Mutating a minibinder against a bacterial acetyltransferase

The target is a bacterial GCN5-related N-acetyltransferase: MELNIQLMDYDKAREISIWTYKDPYSMYNMDGSDECIKEFLSGYYFSVSNKEKKLIGYYCFGKFAQVPIGNQFGAYDSKEFTDIGLGMKPSLCGKGMGIDFFRKGLEFARNELSIEKFRLTVADFNERAIKVYEKLGFKKVDYFERVSDLGKIKFWIMILC

The starting design is an 83-residue minibinder: GPDAERVAELFERLEELFEELMEDEVIRDEARRDEIIAEIREVAAEIAELFRRLSPADRARFAEEFPDLYLVFVYLANEEREN

Folding the sequences together gives this model.
């Protein structure tokens, strides 16, 4: 898979901001708001396109890849790791592309951002993503739970050295 | 040192520029976004030039002080070299 990875721009941020995922992954849906687009333009996000310039997904590196409530549990206290997040275009999800997509993100991070140690946060119900991360060598090292009026979600903290 | 002080000022400016890029009046103004992005690239290039003269300790300090902004700086510095 040949990918073009660039600093996120407005047009791609707007396109991504309205992506809709099937349940149970609808938790990752964005709302198309200006606030969502602003986050994508923060300097933390990179757009990922194929050679035909069609959007495939995005990578995120740094604090916006964290789940904020996790700070109350010390989930991000270690500063030796860089947090990584990612998203694939919904129509491409579940087609066996996840491992190559994430591997390319790790290669980009190492080669272009000089990142060597990675941390990620993933909801326990996202078995598909967890399998990809484990195949790439990520290990579960901690967890925390987010409790709200809508229920409880368990998040794993995983690292790759 | 004066190079390290200048780099600190430039990282603060870079942070301001990304914050400006996210303002309501700017986010929907393509011409203004392009201007800010151009200035971001100019600031990153100046940091990269000064960075070559810094000690390894000073370089590590900036990576620690601006951990997330440092990542986008490294990207921009590498993008510049390839052009």
């Amino acid at each position: 898979m040949e990918l073009n990875i660039q600093l996120m721009d407005y047009d791609k941020a707007r396109e991504i901001s309205i992506w809709t995922y099937k349940d149970p992954y609808s938790m990752y849906n964005m709302d198309g708001s200006d606030e969502c687009i602003k986050e994508f333009l923060s300097g933390y996000y990179f757009s990922v396109s194929n050679k035909e310039k069609k959007l495939i997904g995005y990578y995120c590196f740094g604090k916006f890849a964290q789940v904020p409530i996790g700070n109350q549990f010390g989930a991000y206290d270690s500063k030796e790791f860089t947090d990584i997040g990612l998203g694939m275009k919904p129509s491409l999800c579940g087609k066996g592309m996840g491992i190559d997509f994430f591997r390319k993100g790790l290669e980009f991070a190492r080669n272009e951002l000089s990142i060597e140690k990675f941390r990620l946060t993933v909801a326990d119900f996202n078995e598909r993503a967890i399998k990809v991360y484990e195949k790439l060598g990520f290990k579960k090292v901690d967890y925390f739970e987010r409790v709200s009026d809508l229920g409880k979600i368990k998040f794993w903290i995983m690292i790759l050295c | 040192g004066p190079d390290a002080e200048r780099v600190a000022e430039l990282f603060e400016r870079l942070e301001e520029l990304f914050e400006e890029l996210m303002e309501d009046e700017v986010i929907r103004d393509e011409a203004r976004r392009d201007e800010i992005i151009a200035e971001i690239r100019e600031v990153a290039a100046e940091i990269a030039e000064l960075f070559r003269r810094l000690s390894p300790a000073d370089r590590a300090r900036f990576a620690e002080e601006f951990p997330d902004l440092y990542l986008v700086f490294v990207y921009l510095a590498n993008e510049e070299r390839e052009n």

Every structure and outcome here comes from computer prediction of the binding interface, and none is measured.

What does I27Y do in the loop after the binder's first helix? It is predicted to be very harmful compared with the starting design, which is the first baseline. Isoleucine nestles among the target's Y10, I37, K38 and L41. Tyrosine reaches all of these and adds a hydrogen bond to D34, so the contacts alone do not explain the loss. The ring may be too bulky to sit comfortably here.

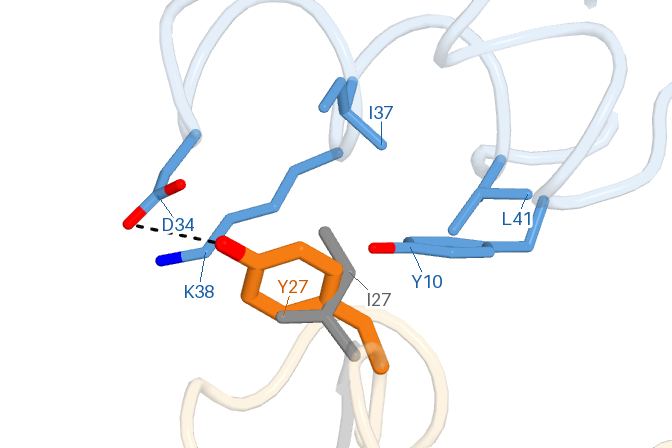
I27Y beside the target's Y10, D34, I37, K38 and L41, with the old side chain gray, the new one orange and target residues blue. In every panel, a dashed line is a polar contact in that particular model; the text counts only contacts that most of the models share.

How does M22L fare in the binder's first helix? The prediction is that it does great harm. Methionine lies against the target's K38 and S42, and leucine adds L41, but across the interface the binder's D68 loses its hydrogen bond to the backbone of target K63. A branched side chain may fit this surface less well than slender, flexible methionine.

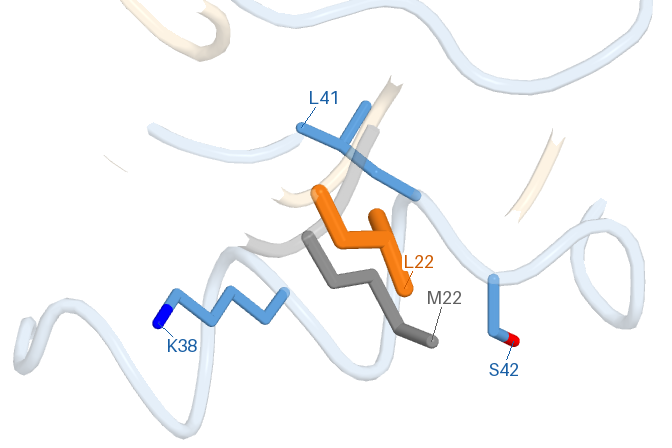
M22L with the target's K38, L41 and S42.

What about F18S, a turn earlier in that helix? This candidate is also predicted to be very harmful. Phenylalanine covers the target's S42 and G43, whereas serine makes a hydrogen bond to the S42 backbone. The binder shifts, and its R28 takes over from R33 against target Y10. Glycine leaves the target's backbone exposed, and a broad ring probably covers it better than a small polar group can.

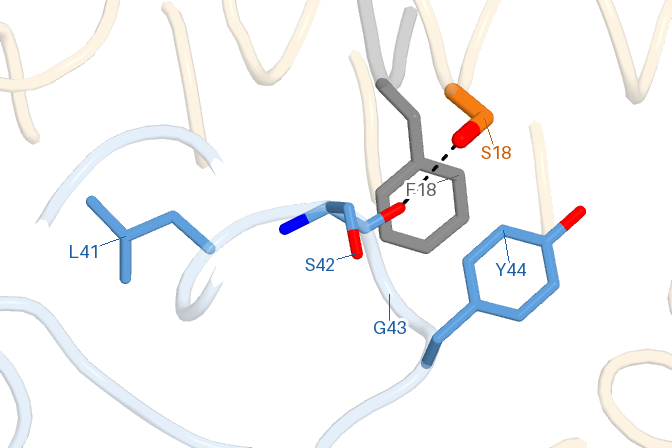
F18S with the target's L41, S42, G43 and Y44.

And F18M? Methionine is predicted to be highly harmful too. It keeps the contact with the target's G43 but trades S42 for Y44, and the binder's D68 loses its hydrogen bond to Y44. This suggests that a greasy side chain is not enough, and that the flat shape of phenylalanine matters.

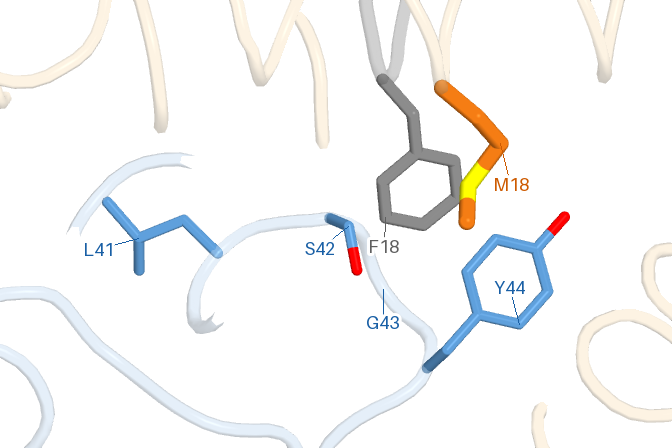
F18M with the target's L41, S42, G43 and Y44.

What happens with L71P, early in the binder's fourth helix? It is predicted to be helpful, and it becomes the baseline. Leucine touches the target's F61 and I115, while proline touches L113 and I115. The binder's Y75 gains a backbone-to-backbone hydrogen bond with target E112, although D68 loses its bond to the K63 backbone. Proline is often tolerated near the start of a helix, and here it may seat the helix better against the target.

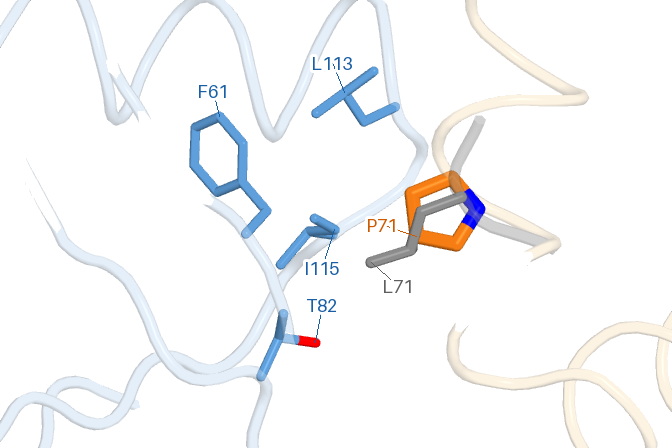
L71P with the target's F61, T82, L113 and I115.

How does I27L compare with this new baseline? It is predicted to be harmless, with no real gain, so isoleucine stays. Leucine keeps the target's Y10, I37 and K38 and exchanges L41 for D34. A nonpolar side chain of the same size apparently fills the site about equally well.

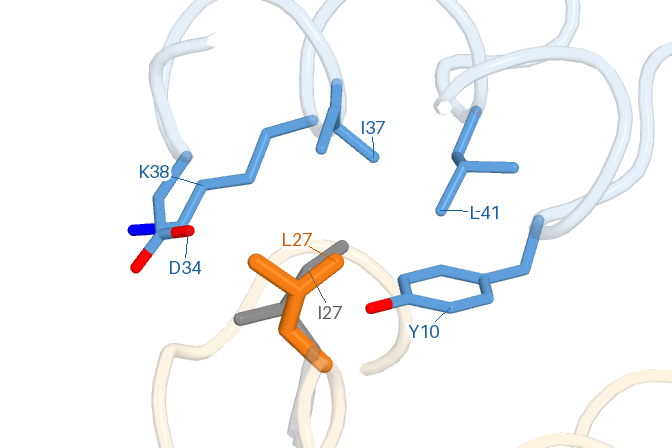
I27L with the target's Y10, D34, I37, K38 and L41.

What does V74S do in the binder's fourth helix? Severe harm is predicted. Valine rests on the target's L113 and S114, but serine reaches only L113. The binder's Y75 also loses its contact with target Q6 and its hydrogen bond to the L7 backbone, while I27 leaves target I37. Valine probably gives nonpolar support that keeps its neighbours in place.

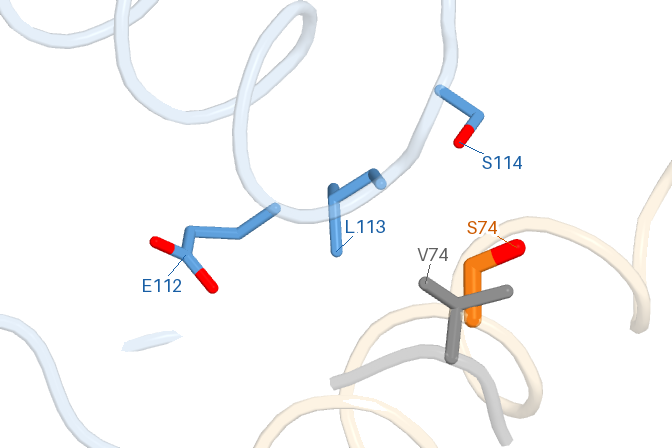
V74S with the target's E112, L113 and S114.

What is the effect of V72F, in the same helix? It is predicted to be very harmful. Valine sits over the target's G43, and phenylalanine extends to Y44 and F46 as well. Meanwhile the binder's F18 loses target S42, and I27 loses Y10 and L41. The ring seems to act as a wedge, making local contacts at the expense of the other half of the interface.

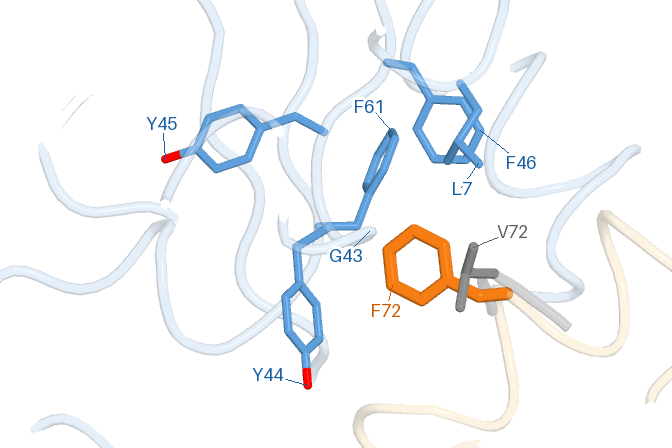
V72F with the target's L7, G43, Y44, Y45, F46 and F61.

How does E23P fare, in the loop just past the binder's first helix? This proline is predicted to be very harmful, and no reliable bound arrangement emerges. Glutamate only grazes the target's K38, so lost contact hardly explains the result. Proline restricts the backbone and cannot donate a backbone hydrogen bond, which may distort the loop carrying the binder's D24 and I27.

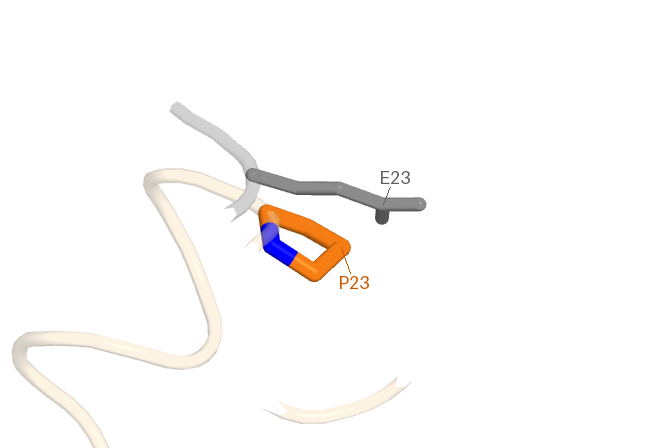
E23P, with no target residue near enough to be drawn.

What about Y75R, in the binder's fourth helix? Great harm is predicted, with the binder's placement left uncertain. Tyrosine lies among the target's Q6, L7, F46, F108 and L113 and forms hydrogen bonds to the backbones of L7 and E112. Arginine would bring a charge into this largely nonpolar pocket, and it probably cannot replace the ring's fit.

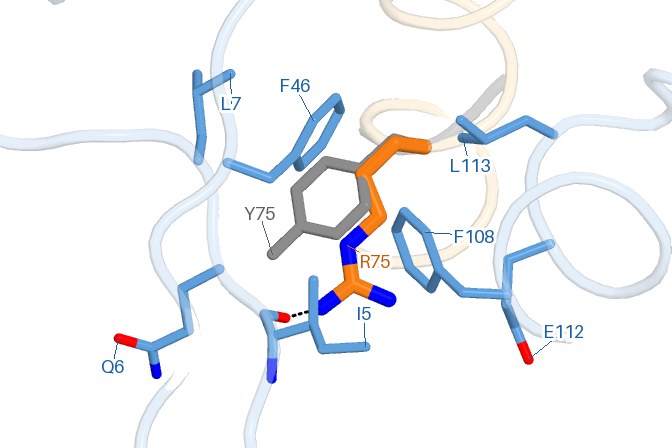
Y75R with the target's I5, Q6, L7, F46, F108, E112 and L113.

What does M22E do? It is predicted to be strongly harmful, and the complex cannot be modelled with confidence. Glutamate could in principle pair with the target's K38, but methionine lies along that lysine and S42, and the binder's D24 already offers K38 an opposite charge. Together with M22L, this suggests that the site needs a side chain both nonpolar and unbranched.

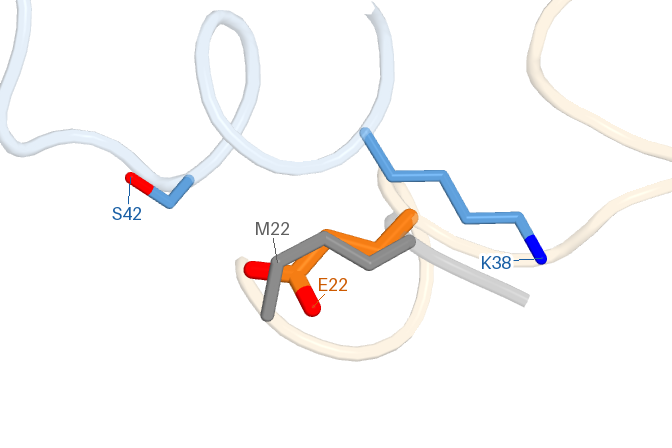
M22E with the target's K38 and S42.

And A48K, in the binder's second helix? The mutation is predicted to be harmless but no better, and it is not kept. Neither alanine nor lysine makes lasting contact with the target, which is probably why the added length and charge matter so little.

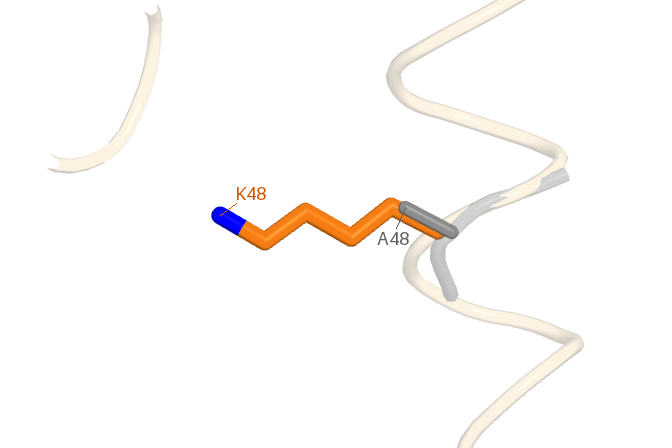
A48K, with no target residue near enough to be drawn.

What happens with I27A? This candidate is predicted to be very harmful and yields no dependable model of the complex. Alanine's methyl group is presumably too short to span the target's Y10, I37, K38 and L41 as isoleucine does, leaving the loop without its nonpolar anchor.

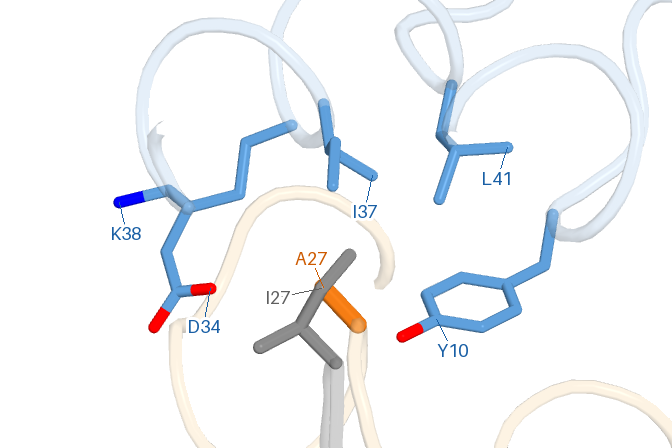
I27A with the target's Y10, D34, I37, K38 and L41.

How does V72T fare? It is predicted to be harmless, though it brings no advantage and valine stays. Threonine remains over the target's G43 and adds a hydrogen bond to its backbone. The binder's L69 also reaches G43, while Y75 loses its bond to the backbone of target L7. Threonine is shaped much like valine, so size seems to matter more here than polarity.

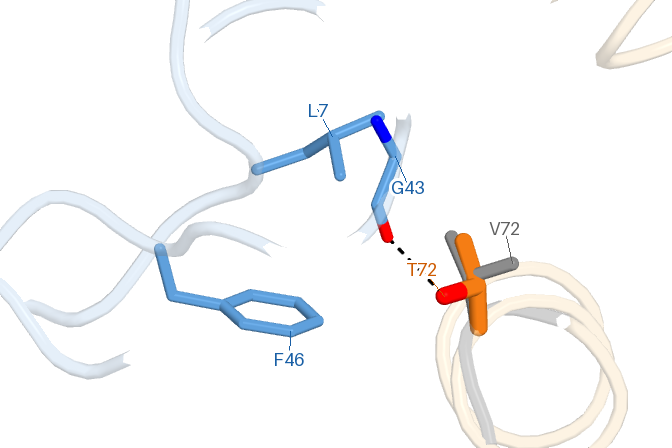
V72T with the target's L7, G43 and F46.

What does R33M do in the binder's second helix? The predicted effect is very harmful, with no trustworthy placement on the target. Arginine leans against the target's Y10, and its flat, positive tip is well suited to an aromatic ring. Methionine lacks that tip, though this one contact may not account for so large a loss.

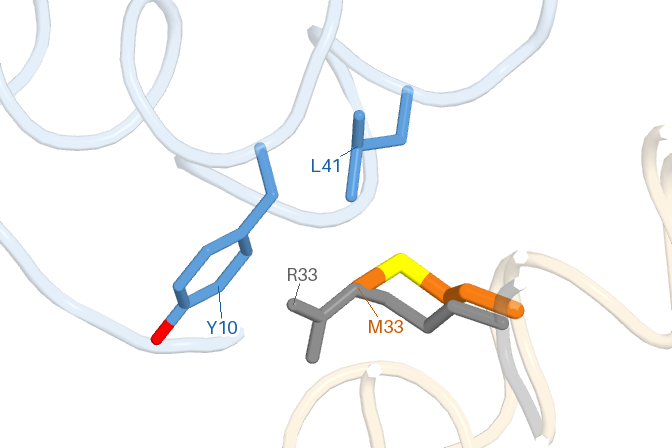
R33M with the target's Y10 and L41.

What about I27V? Valine is predicted to be harmful, though less so than alanine or tyrosine. It touches the target's D34 and K38 but gives up Y10, I37 and L41, and the binder's P71 loses target L113. The substitutions at this position point to a narrow size range, with valine a little short of it.

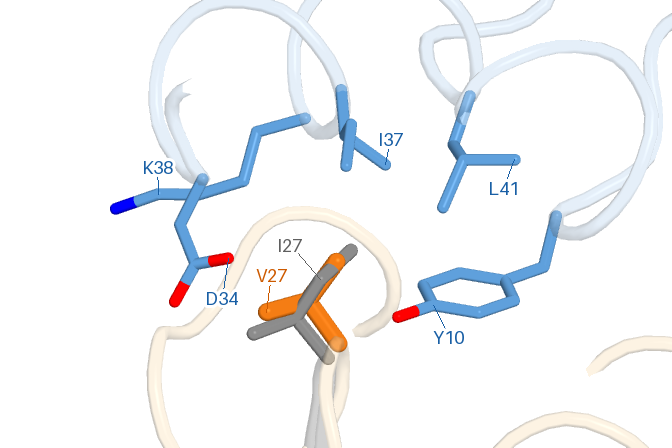
I27V with the target's Y10, D34, I37, K38 and L41.

How does D68S fare, in the loop before the binder's fourth helix? It is predicted to be harmful. In the baseline, aspartate rests against the target's Y44. Serine keeps that contact and forms a hydrogen bond to it, but the binder's Y75 loses its backbone bond with target E112. Aspartate may be better at positioning the helix that follows.

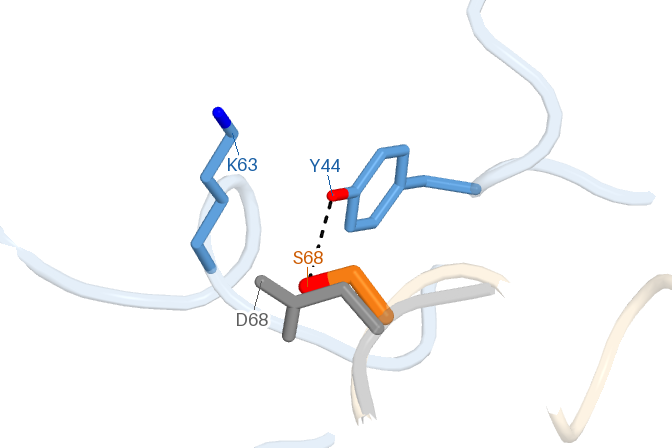
D68S with the target's Y44 and K63.

What does E82R do at the far end of the binder's fourth helix? It is predicted to be helpful and joins L71P in the baseline. Glutamate sits close to the target's E112, a like charge, whereas arginine forms a salt bridge with it. Turning repulsion into attraction is the likely benefit, even though the binder's P71 loses contact with target L113.

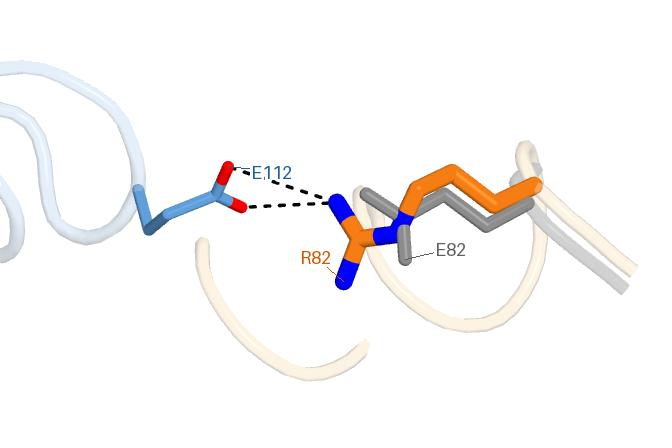
E82R with the target's E112.

Which design comes out best overall? It is L71P/E82R, predicted to be far better than the start, with a confidently modelled interface.

Its sequence is: GPDAERVAELFERLEELFEELMEDEVIRDEARRDEIIAEIREVAAEIAELFRRLSPADRARFAEEFPDLYPVFVYLANEERRN

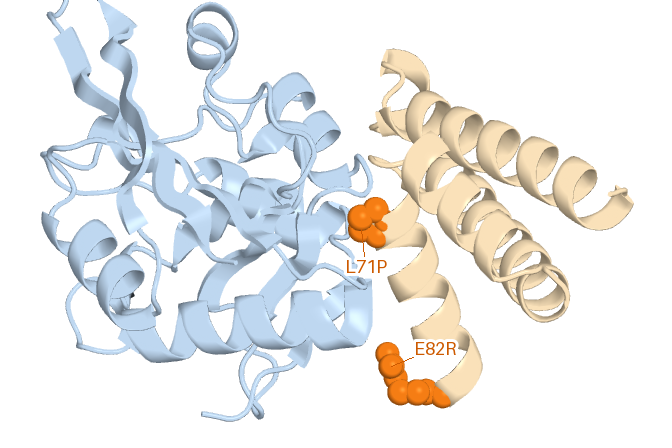
The final complex, with the target pale blue, the binder pale orange and the side chains that differ from the start as orange spheres.

What does this target want from a binder? Along the target's Y10 and its stretch from D34 to G43, the predictions favor an aromatic ring at binder position 18, a flexible methionine at 22, isoleucine or leucine at 27 and arginine at 33. The binder's D24 and R28 form salt bridges with the target's K38 and D34 in the model, though neither is mutated here.

Around the binder's fourth helix, the predictions favor tyrosine at 75 for the pocket lined by the target's F46, F108 and L113. They support it with aspartate at 68, proline at 71, compact valine or threonine at 72, nonpolar valine at 74 and a positive charge at 82 facing target E112.

They disfavor new charges at binder positions 22 and 75, rings at 27 and 72, smaller side chains at 18, 27 and 74, and proline at 23. An extra local contact or hydrogen bond is no guarantee of a predicted gain, especially when it loosens the fit elsewhere.